Side-chain replacements in a nanobody against nitrogen regulatory protein P-II 1

The starting design is a nanobody (VHH) for which no convincing position on the target can be modelled. The target is nitrogen regulatory protein P-II 1 from Aeriscardovia aeriphila. All structures and outcomes described here are computed predictions, plausible but unverified by measurement.

Target sequence: MKIVTAVIKPECLDACKTALAQAGVRGMTLTSVSGFGQEVGHSEVYRGARYNSDLITRVRIDVVSADEDADTLVNVLVEAAKTGNDGDGFIWVAPLDRVVRINTGDENEAAL

Starting nanobody: QVQLVESGGGLVQAGGSLRLSCTASGYILRILNTAWYRQAPGKERELVAAIYLVRRIDYADSVKGRFTISRDNTKNTVSLQMDSLKPEDTAVYYCNANLPLRRLRSGYNFWGQGTQVTVSS

Here is the predicted structure of the unmutated complex.
């Protein structure tokens, strides 16, 4: 079993959700996150004062998959999230020892 | 340009079996959602079975337990095994493949020409 994780721009979320659903993914976990990277440090004005932000808002998508499907999911997410600009994000794949569907007790690929 | 070619249709008695096959050229089926649809005279085209990119399989309720969809990536072929056939399964059966990573346009949703399946009483 694998977990495929993408950290993407918030504006790409709908495209990623749609592409994953069209690929046959029925479930994912979404987390709002703050990041630090190539788009570090932009200025904002609030109440006439100038402010700098070192953190940028991103969305983390986690998808549990069978081993054979992980590369497919990476390709789906890259195409859906790519703008060609800085800060498009990262995708990583990590192994999972065990997956359990809470309501049925089904394990690993059967849990999906 | 993608071409999908169906084969294996024909006339069969109720209770019999047929195996439909669809071979693709121009694209690798592994990177596409693949499906079988059917259309009876005077009815809308309906989904029969699908294999998604993540290898999940869906069946129409009317065919569950009787039909089996499979994909052979080495032969670039998707197949539909149809067992316990009934007269209401009579239709033209179409192979479909689509690109889930792009906005669908008429040119990105690929259909075969169809193969007739006729189930007699």

Residues are numbered sequentially along each chain, not by an antibody scheme. Replacements are always in the binder, and each candidate is built on and compared with the incumbent, the best design up to that point.

1. According to the prediction, Y52P + L101T makes the binder worse at holding the target. The replacements put a rigid proline in place of an aromatic ring in CDR2 and a small polar side chain in place of a leucine in CDR3. Neither design settles into a reliable pose, so contacts cannot explain the difference. The starting design remains the incumbent.

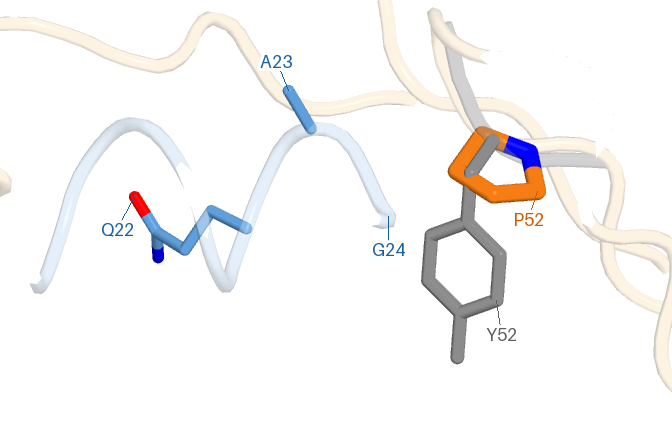
Y52P near target Q22, A23 and G24, with the old side chain gray, the new one orange and target residues blue, as in all the close-ups. Only one of the repeated predictions is pictured each time, with dashes for its possible hydrogen bonds; the description keeps to bonds found in a majority of the models.

2. With P100N + L101S, predicted binding comes out far stronger than for the incumbent. A defined pose appears, in which N100 of CDR3 hydrogen-bonds to target E79 and to the backbone of target V76, while S101 only grazes target A15. Removing the proline may free the loop to fit against this helix, although the two replacements are not tested separately. Both are carried forward.

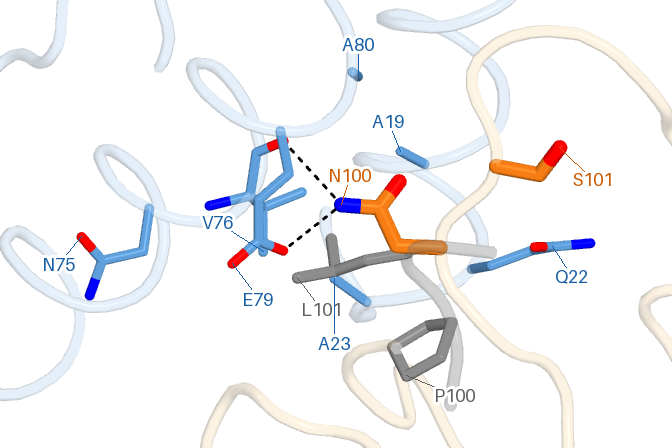
P100N + L101S, with target residues including A19, V76, E79 and A80.

3. It would seem that R30I + L32W + R56L + R102K leaves predicted affinity far lower. The pose is no longer reliable, and all four positions touch the target in the incumbent. In CDR1, R30 forms a salt bridge with target E79, and L32 rests against target A19, Q22, A23 and V76. R56 in CDR2 and R102 in CDR3 hydrogen-bond to the target backbone at G24 and K82, respectively. Tryptophan may be too bulky for the leucine's site, but no single replacement can be blamed. The incumbent stays.

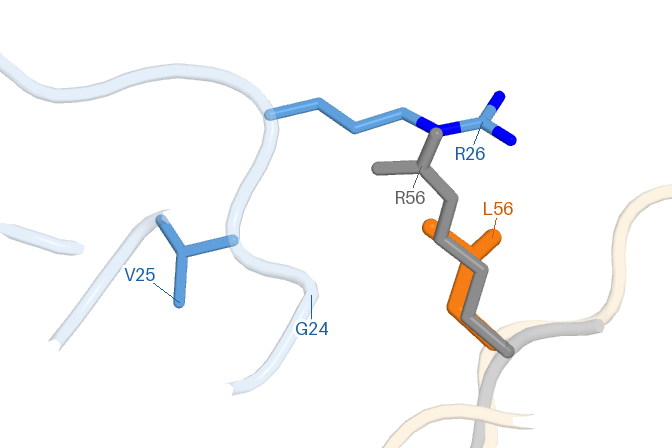
R56L beside target G24, V25 and R26.

4. In the I57T + N100L + R103G + L104A variant, modelled recognition of the target is better. L100 gives up the asparagine's hydrogen bonds and lies against target E79, which A104 also brushes. Positions 57 and 103 make no lasting contact before or after.

Elsewhere, R105 comes to rest on target A15 and A80, and L29 on target E79, while R30 loses its hold on E79 and L32 leaves target A19. Shorter side chains at 103 and 104 may let CDR3 reseat itself, with new packing outweighing the lost polar bonds. All four replacements are kept.

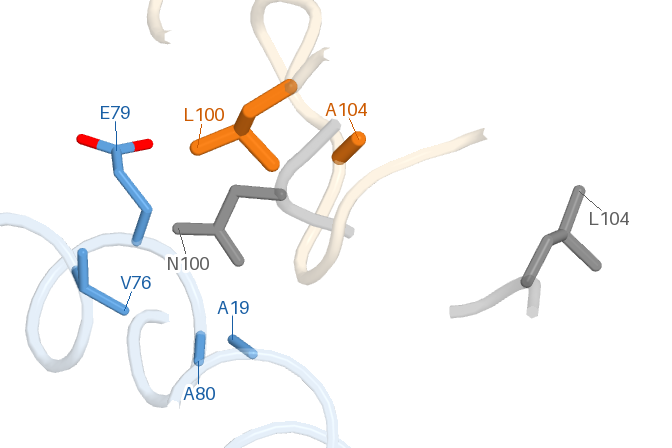
N100L + L104A, with target A19, V76, E79 and A80.

5. Grafting L29S + G107P onto the incumbent leaves its predicted grip about unchanged. S29 in CDR1 loses the leucine's contact with target E79. Proline, which has no backbone NH, exchanges the CDR3 glycine's hydrogen bond to target Q22 for packing against Q22 and T18. S106 leaves target T18 and A19, but R30 regains its salt bridge and L32 reaches target A19 and V76. Gains and losses appear to cancel, and the incumbent is retained.

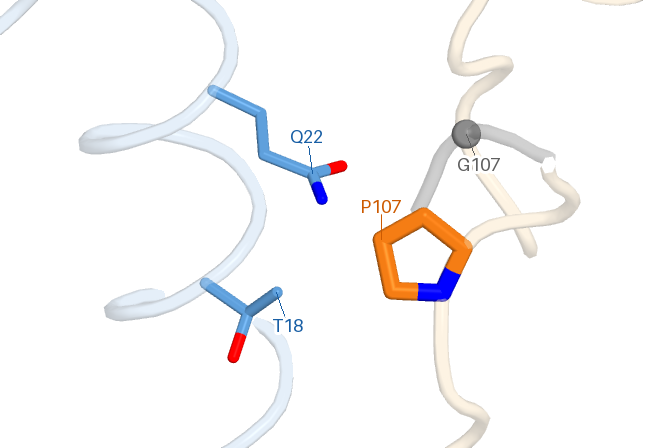
G107P beside target T18 and Q22.

6. Computationally, the binder carrying S106N + G107E binds less well than the incumbent. The small S106 fits against target T18 and A19, whereas asparagine finds no stable partner. E107 touches target T18 but lacks the backbone hydrogen bond to Q22, and R105 slips off target A80. Renewed contacts from R30 and L32 evidently do not compensate. This stretch of CDR3 may lie too close to the helix to hold these larger polar groups well, and neither is kept.

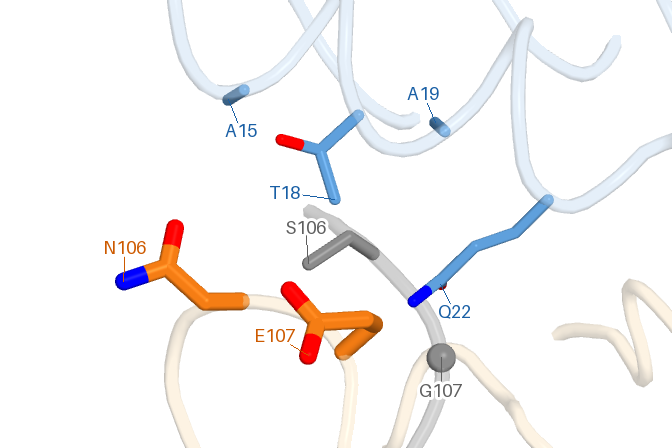
S106N + G107E, with target A15, T18, A19 and Q22.

7. According to the prediction, N98L + A104G makes the binder much worse at holding the target. Locally, little changes: L98 sits against target Q22 as the asparagine does, and G104 skims target A15 and A80 instead of E79. Further along CDR3, however, R105 loses its packing against target A15 and A80, and S106 loses target T18. Removing a polar amide and adding a flexible glycine may disturb the loop shape that positions these residues. The candidate is set aside.

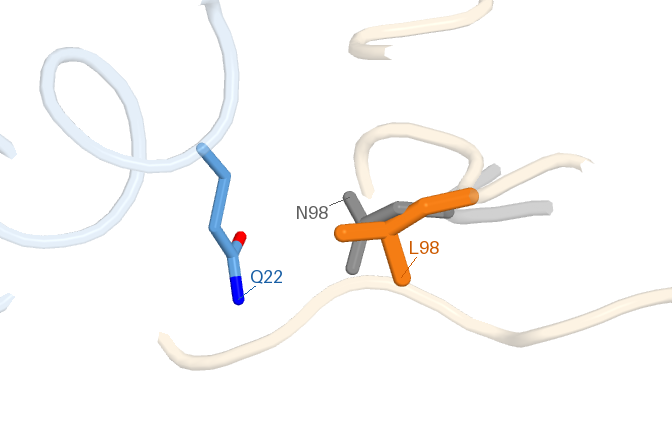
N98L beside target Q22.

8. With R55V + L100R + A104N + R105S, predicted binding comes out far weaker than for the incumbent. In CDR2, R55 forms salt bridges with target E68 and D69. Valine stays against that acidic pair and makes a backbone hydrogen bond to D69, but offers no complementary charge.

In CDR3, R100 meets target A80 instead of E79, and N104 has no steady contact. Serine is too short to reproduce the way R105 lies across target A15 and A80 and hydrogen-bonds to the K82 backbone. The contacts of S106 and G107 also disappear. Although R30 recovers its salt bridge, both loops give up useful interactions, and the incumbent stands.

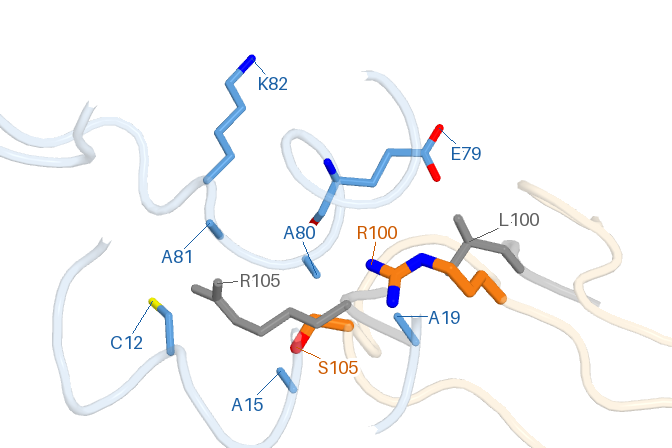
L100R + R105S, with target residues including A15, E79, A80 and K82.

9. It would seem that L100G + R105V leaves predicted affinity much lower. Glycine has no side chain to lay against target E79. V105 abandons the arginine's site at target A15, A80 and K82 for N75, V76 and E79. The binder appears to shift, since L29 loses target E79 and L32 loses target Q22 and A23, while R55 makes new contacts with target D69. The new packing apparently cannot substitute for the old arrangement, and neither replacement is retained.

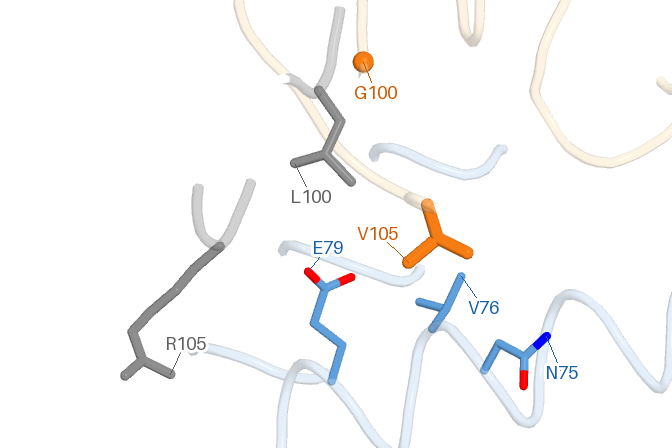
L100G + R105V with target N75, V76 and E79, the old binder being laid onto the new pose.

10. In the R30Q + V54G variant, modelled recognition of the target is far poorer. Q30 makes more contact than the arginine, which only brushes target N75 and V76: it touches target T72 and hydrogen-bonds to N75. The likelier cost is in CDR2. V54 nestles among target A23, G24, D69 and L73 and forms a main-chain hydrogen bond with A23, all of which glycine loses. The neighbouring R55 also loses its salt bridge to target D69, suggesting that the valine steadies the loop. The incumbent is unchanged.

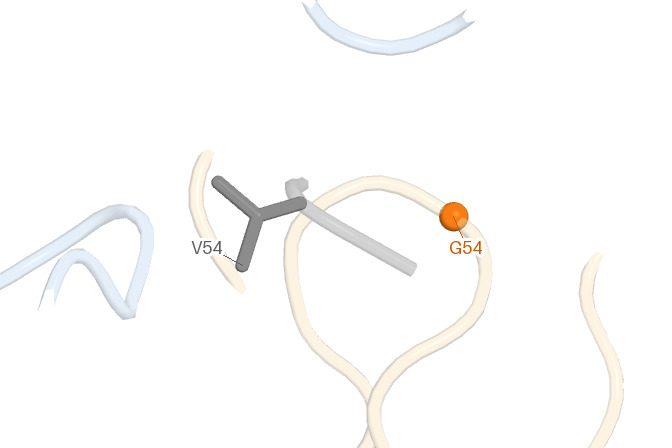
V54G, with the old binder laid onto the new pose and no target residue close enough to be drawn.

11. Grafting L53F + D58E onto the incumbent greatly loosens its predicted grip. The candidate has no dependable pose. In the incumbent's CDR2, L53 lies against target A23 and T72 and bonds to A23 backbone to backbone, while D58 forms a salt bridge with target R26. Glutamate preserves the charge but adds length, and a rigid phenyl ring may not fit where leucine does. Either could be responsible, and both are dropped.

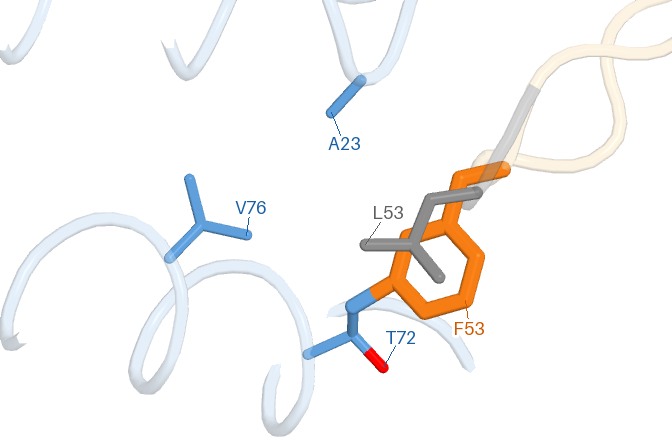
L53F, with target A23, T72 and V76.

12. Computationally, the binder carrying L32I + G107F binds far less well than the incumbent. I32 keeps the leucine's contacts with target Q22 and A23. F107 spreads over target A15, T18 and A19, but the backbone hydrogen bond to Q22 is lost, as are the contacts of S106 with T18 and A19 and of L29 with target E79. Since proline is tolerated at 107 in candidate 5 without that bond, the ring's bulk is a more plausible cause than the missing bond alone. Isoleucine's different branching may also contribute. The incumbent stays.

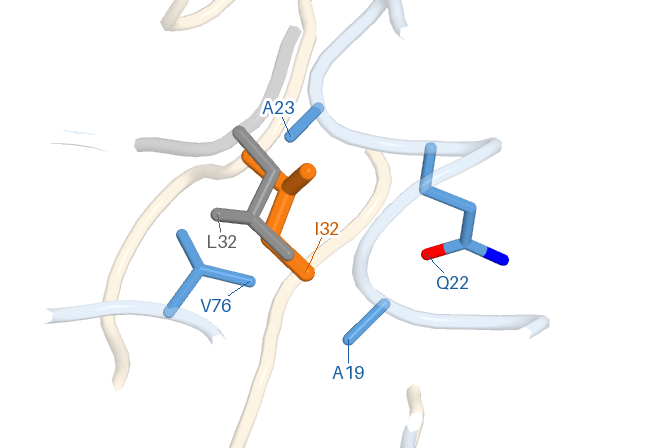
L32I, with target A19, Q22, A23 and V76.

13. According to the prediction, R30I + S101L makes the binder better at holding the target. Where R30 makes only glancing contact, I30 sits firmly against target N75 and V76, and L32 now reaches V76 too. Position 101 returns to its original leucine and has no steady contact in either form. Hydrophobic cover for V76 is the likeliest explanation, though an indirect effect of L101 is possible. R30I is also part of candidate 3, which suggests that the other replacements account for the loss there. This candidate becomes the incumbent.

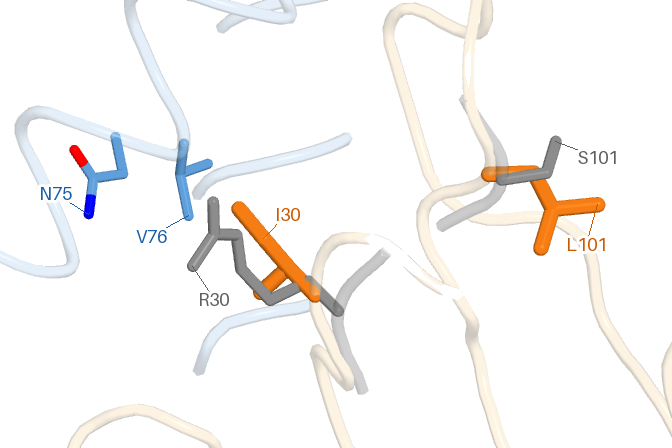
R30I + S101L, with target N75 and V76.

14. With L32E + R105S, predicted binding comes out far weaker than for the incumbent. E32 keeps target Q22 but loses A23 and V76, a nonpolar patch poorly suited to a carboxylate. S105 merely grazes target A15 and no longer reaches A80 or the K82 backbone. I30 also comes away from target N75 and V76, and V54 loses its packing against target A23, so the disturbance extends to all three loops. Neither replacement is kept.

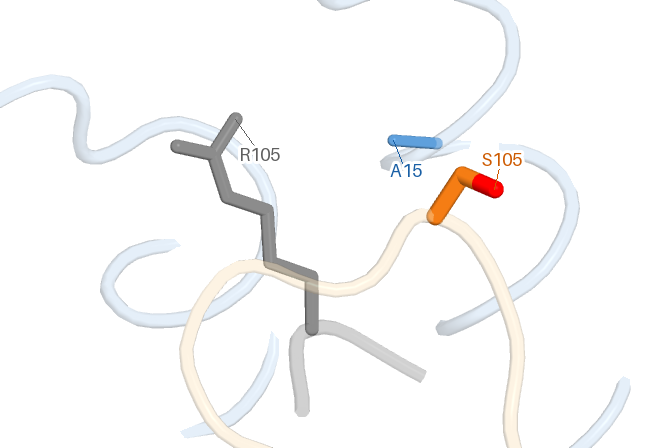
R105S beside target A15, with the old binder laid onto the new pose.

15. It would seem that L32D + R56K leaves predicted affinity far lower. No trustworthy pose remains. Aspartate would put a short, charged side chain where L32 covers target Q22, A23 and V76. Lysine keeps the positive charge that R56 holds near the like-charged target R26, but may not reproduce its hydrogen bond to the G24 backbone. The parallel with candidate 14 points to the acid at 32, without clearing the lysine. The incumbent is retained.

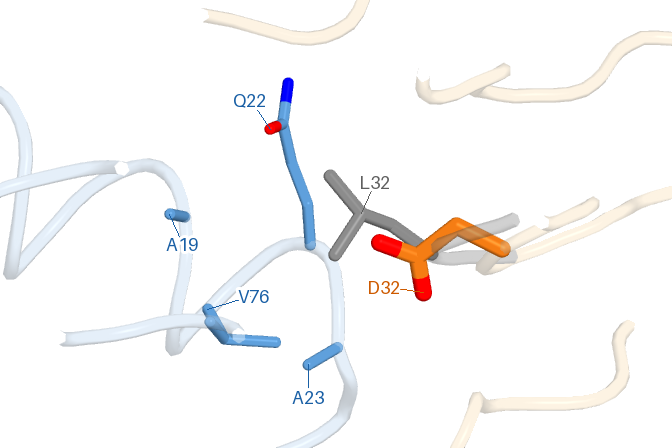
L32D with target A19, Q22, A23 and V76, the variant being laid onto the earlier design's pose.

16. In the L53F + R105L variant, modelled recognition of the target is much poorer. As in candidate 11, a phenylalanine in place of the leucine against target A23 and T72 coincides with loss of a defined pose, which strengthens the suspicion that the ring does not fit. L105 could offer a nonpolar surface to target A15 and A80, but its side chain cannot hydrogen-bond to the K82 backbone. The incumbent stands.

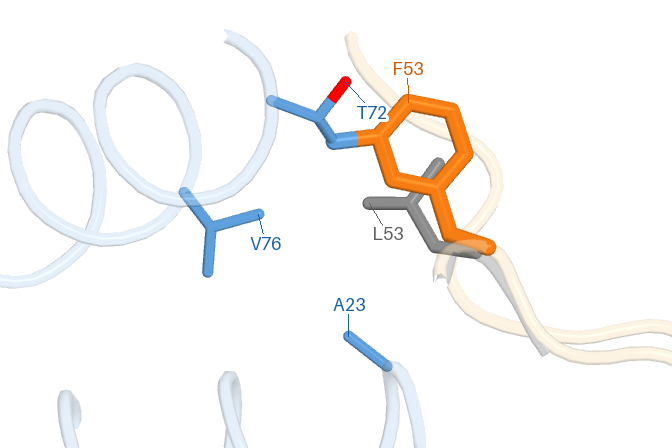
L53F beside target A23, T72 and V76.

The best design overall is candidate 13, which has a confidently modelled interface and is predicted to bind far better than the starting nanobody. Its net replacements are R30I + I57T + P100L + R103G + L104A.

Final nanobody: QVQLVESGGGLVQAGGSLRLSCTASGYILIILNTAWYRQAPGKERELVAAIYLVRRTDYADSVKGRFTISRDNTKNTVSLQMDSLKPEDTAVYYCNANLLLRGARSGYNFWGQGTQVTVSS

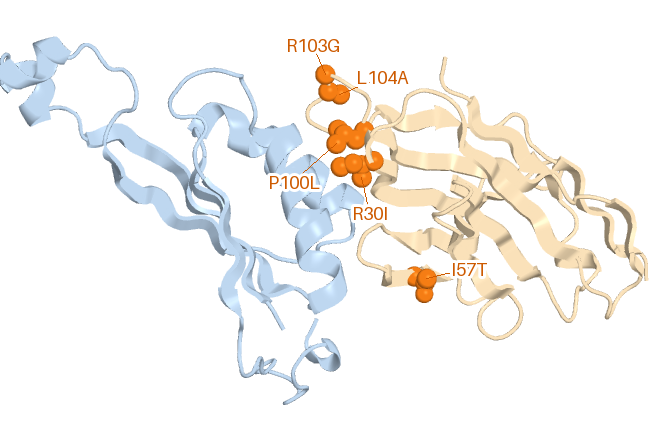
The whole final complex, with the target pale blue, the binder pale orange and the side chains that differ from the start shown as orange spheres.

On this target, the predictions favor a binder that covers the helical segments A15 to A23 and E68 to A80 with aliphatic side chains and hydrogen-bonds to the backbone near their ends. Because every candidate combines replacements, the preferences at individual positions are inferences.

In CDR1, isoleucine at 30 and leucine at 32 suit the surface around target V76 and A23, while N33 bonds to the target's Q22 backbone. In CDR2, L53 and V54 supply compact packing and main-chain hydrogen bonds at target A23, with Y52 alongside. R55 complements target E68 and D69, and R56 bonds to the G24 backbone. In CDR3, the predictions favor N98 against target Q22, leucine at 100 against target E79, and small residues at 104, 106 and 107. Position 105 is best served by arginine, which is long enough to cross target A15 and A80 and polar enough to bond to the K82 backbone.

The predictions argue against an acid or tryptophan at 32, phenylalanine at 53 or 107, glycine at 54, larger polar residues at 106 and 107, and shorter substitutes for R105. A salt bridge from position 30 to target E79 appears dispensable, and it does not rescue designs that lose their contacts in CDR3.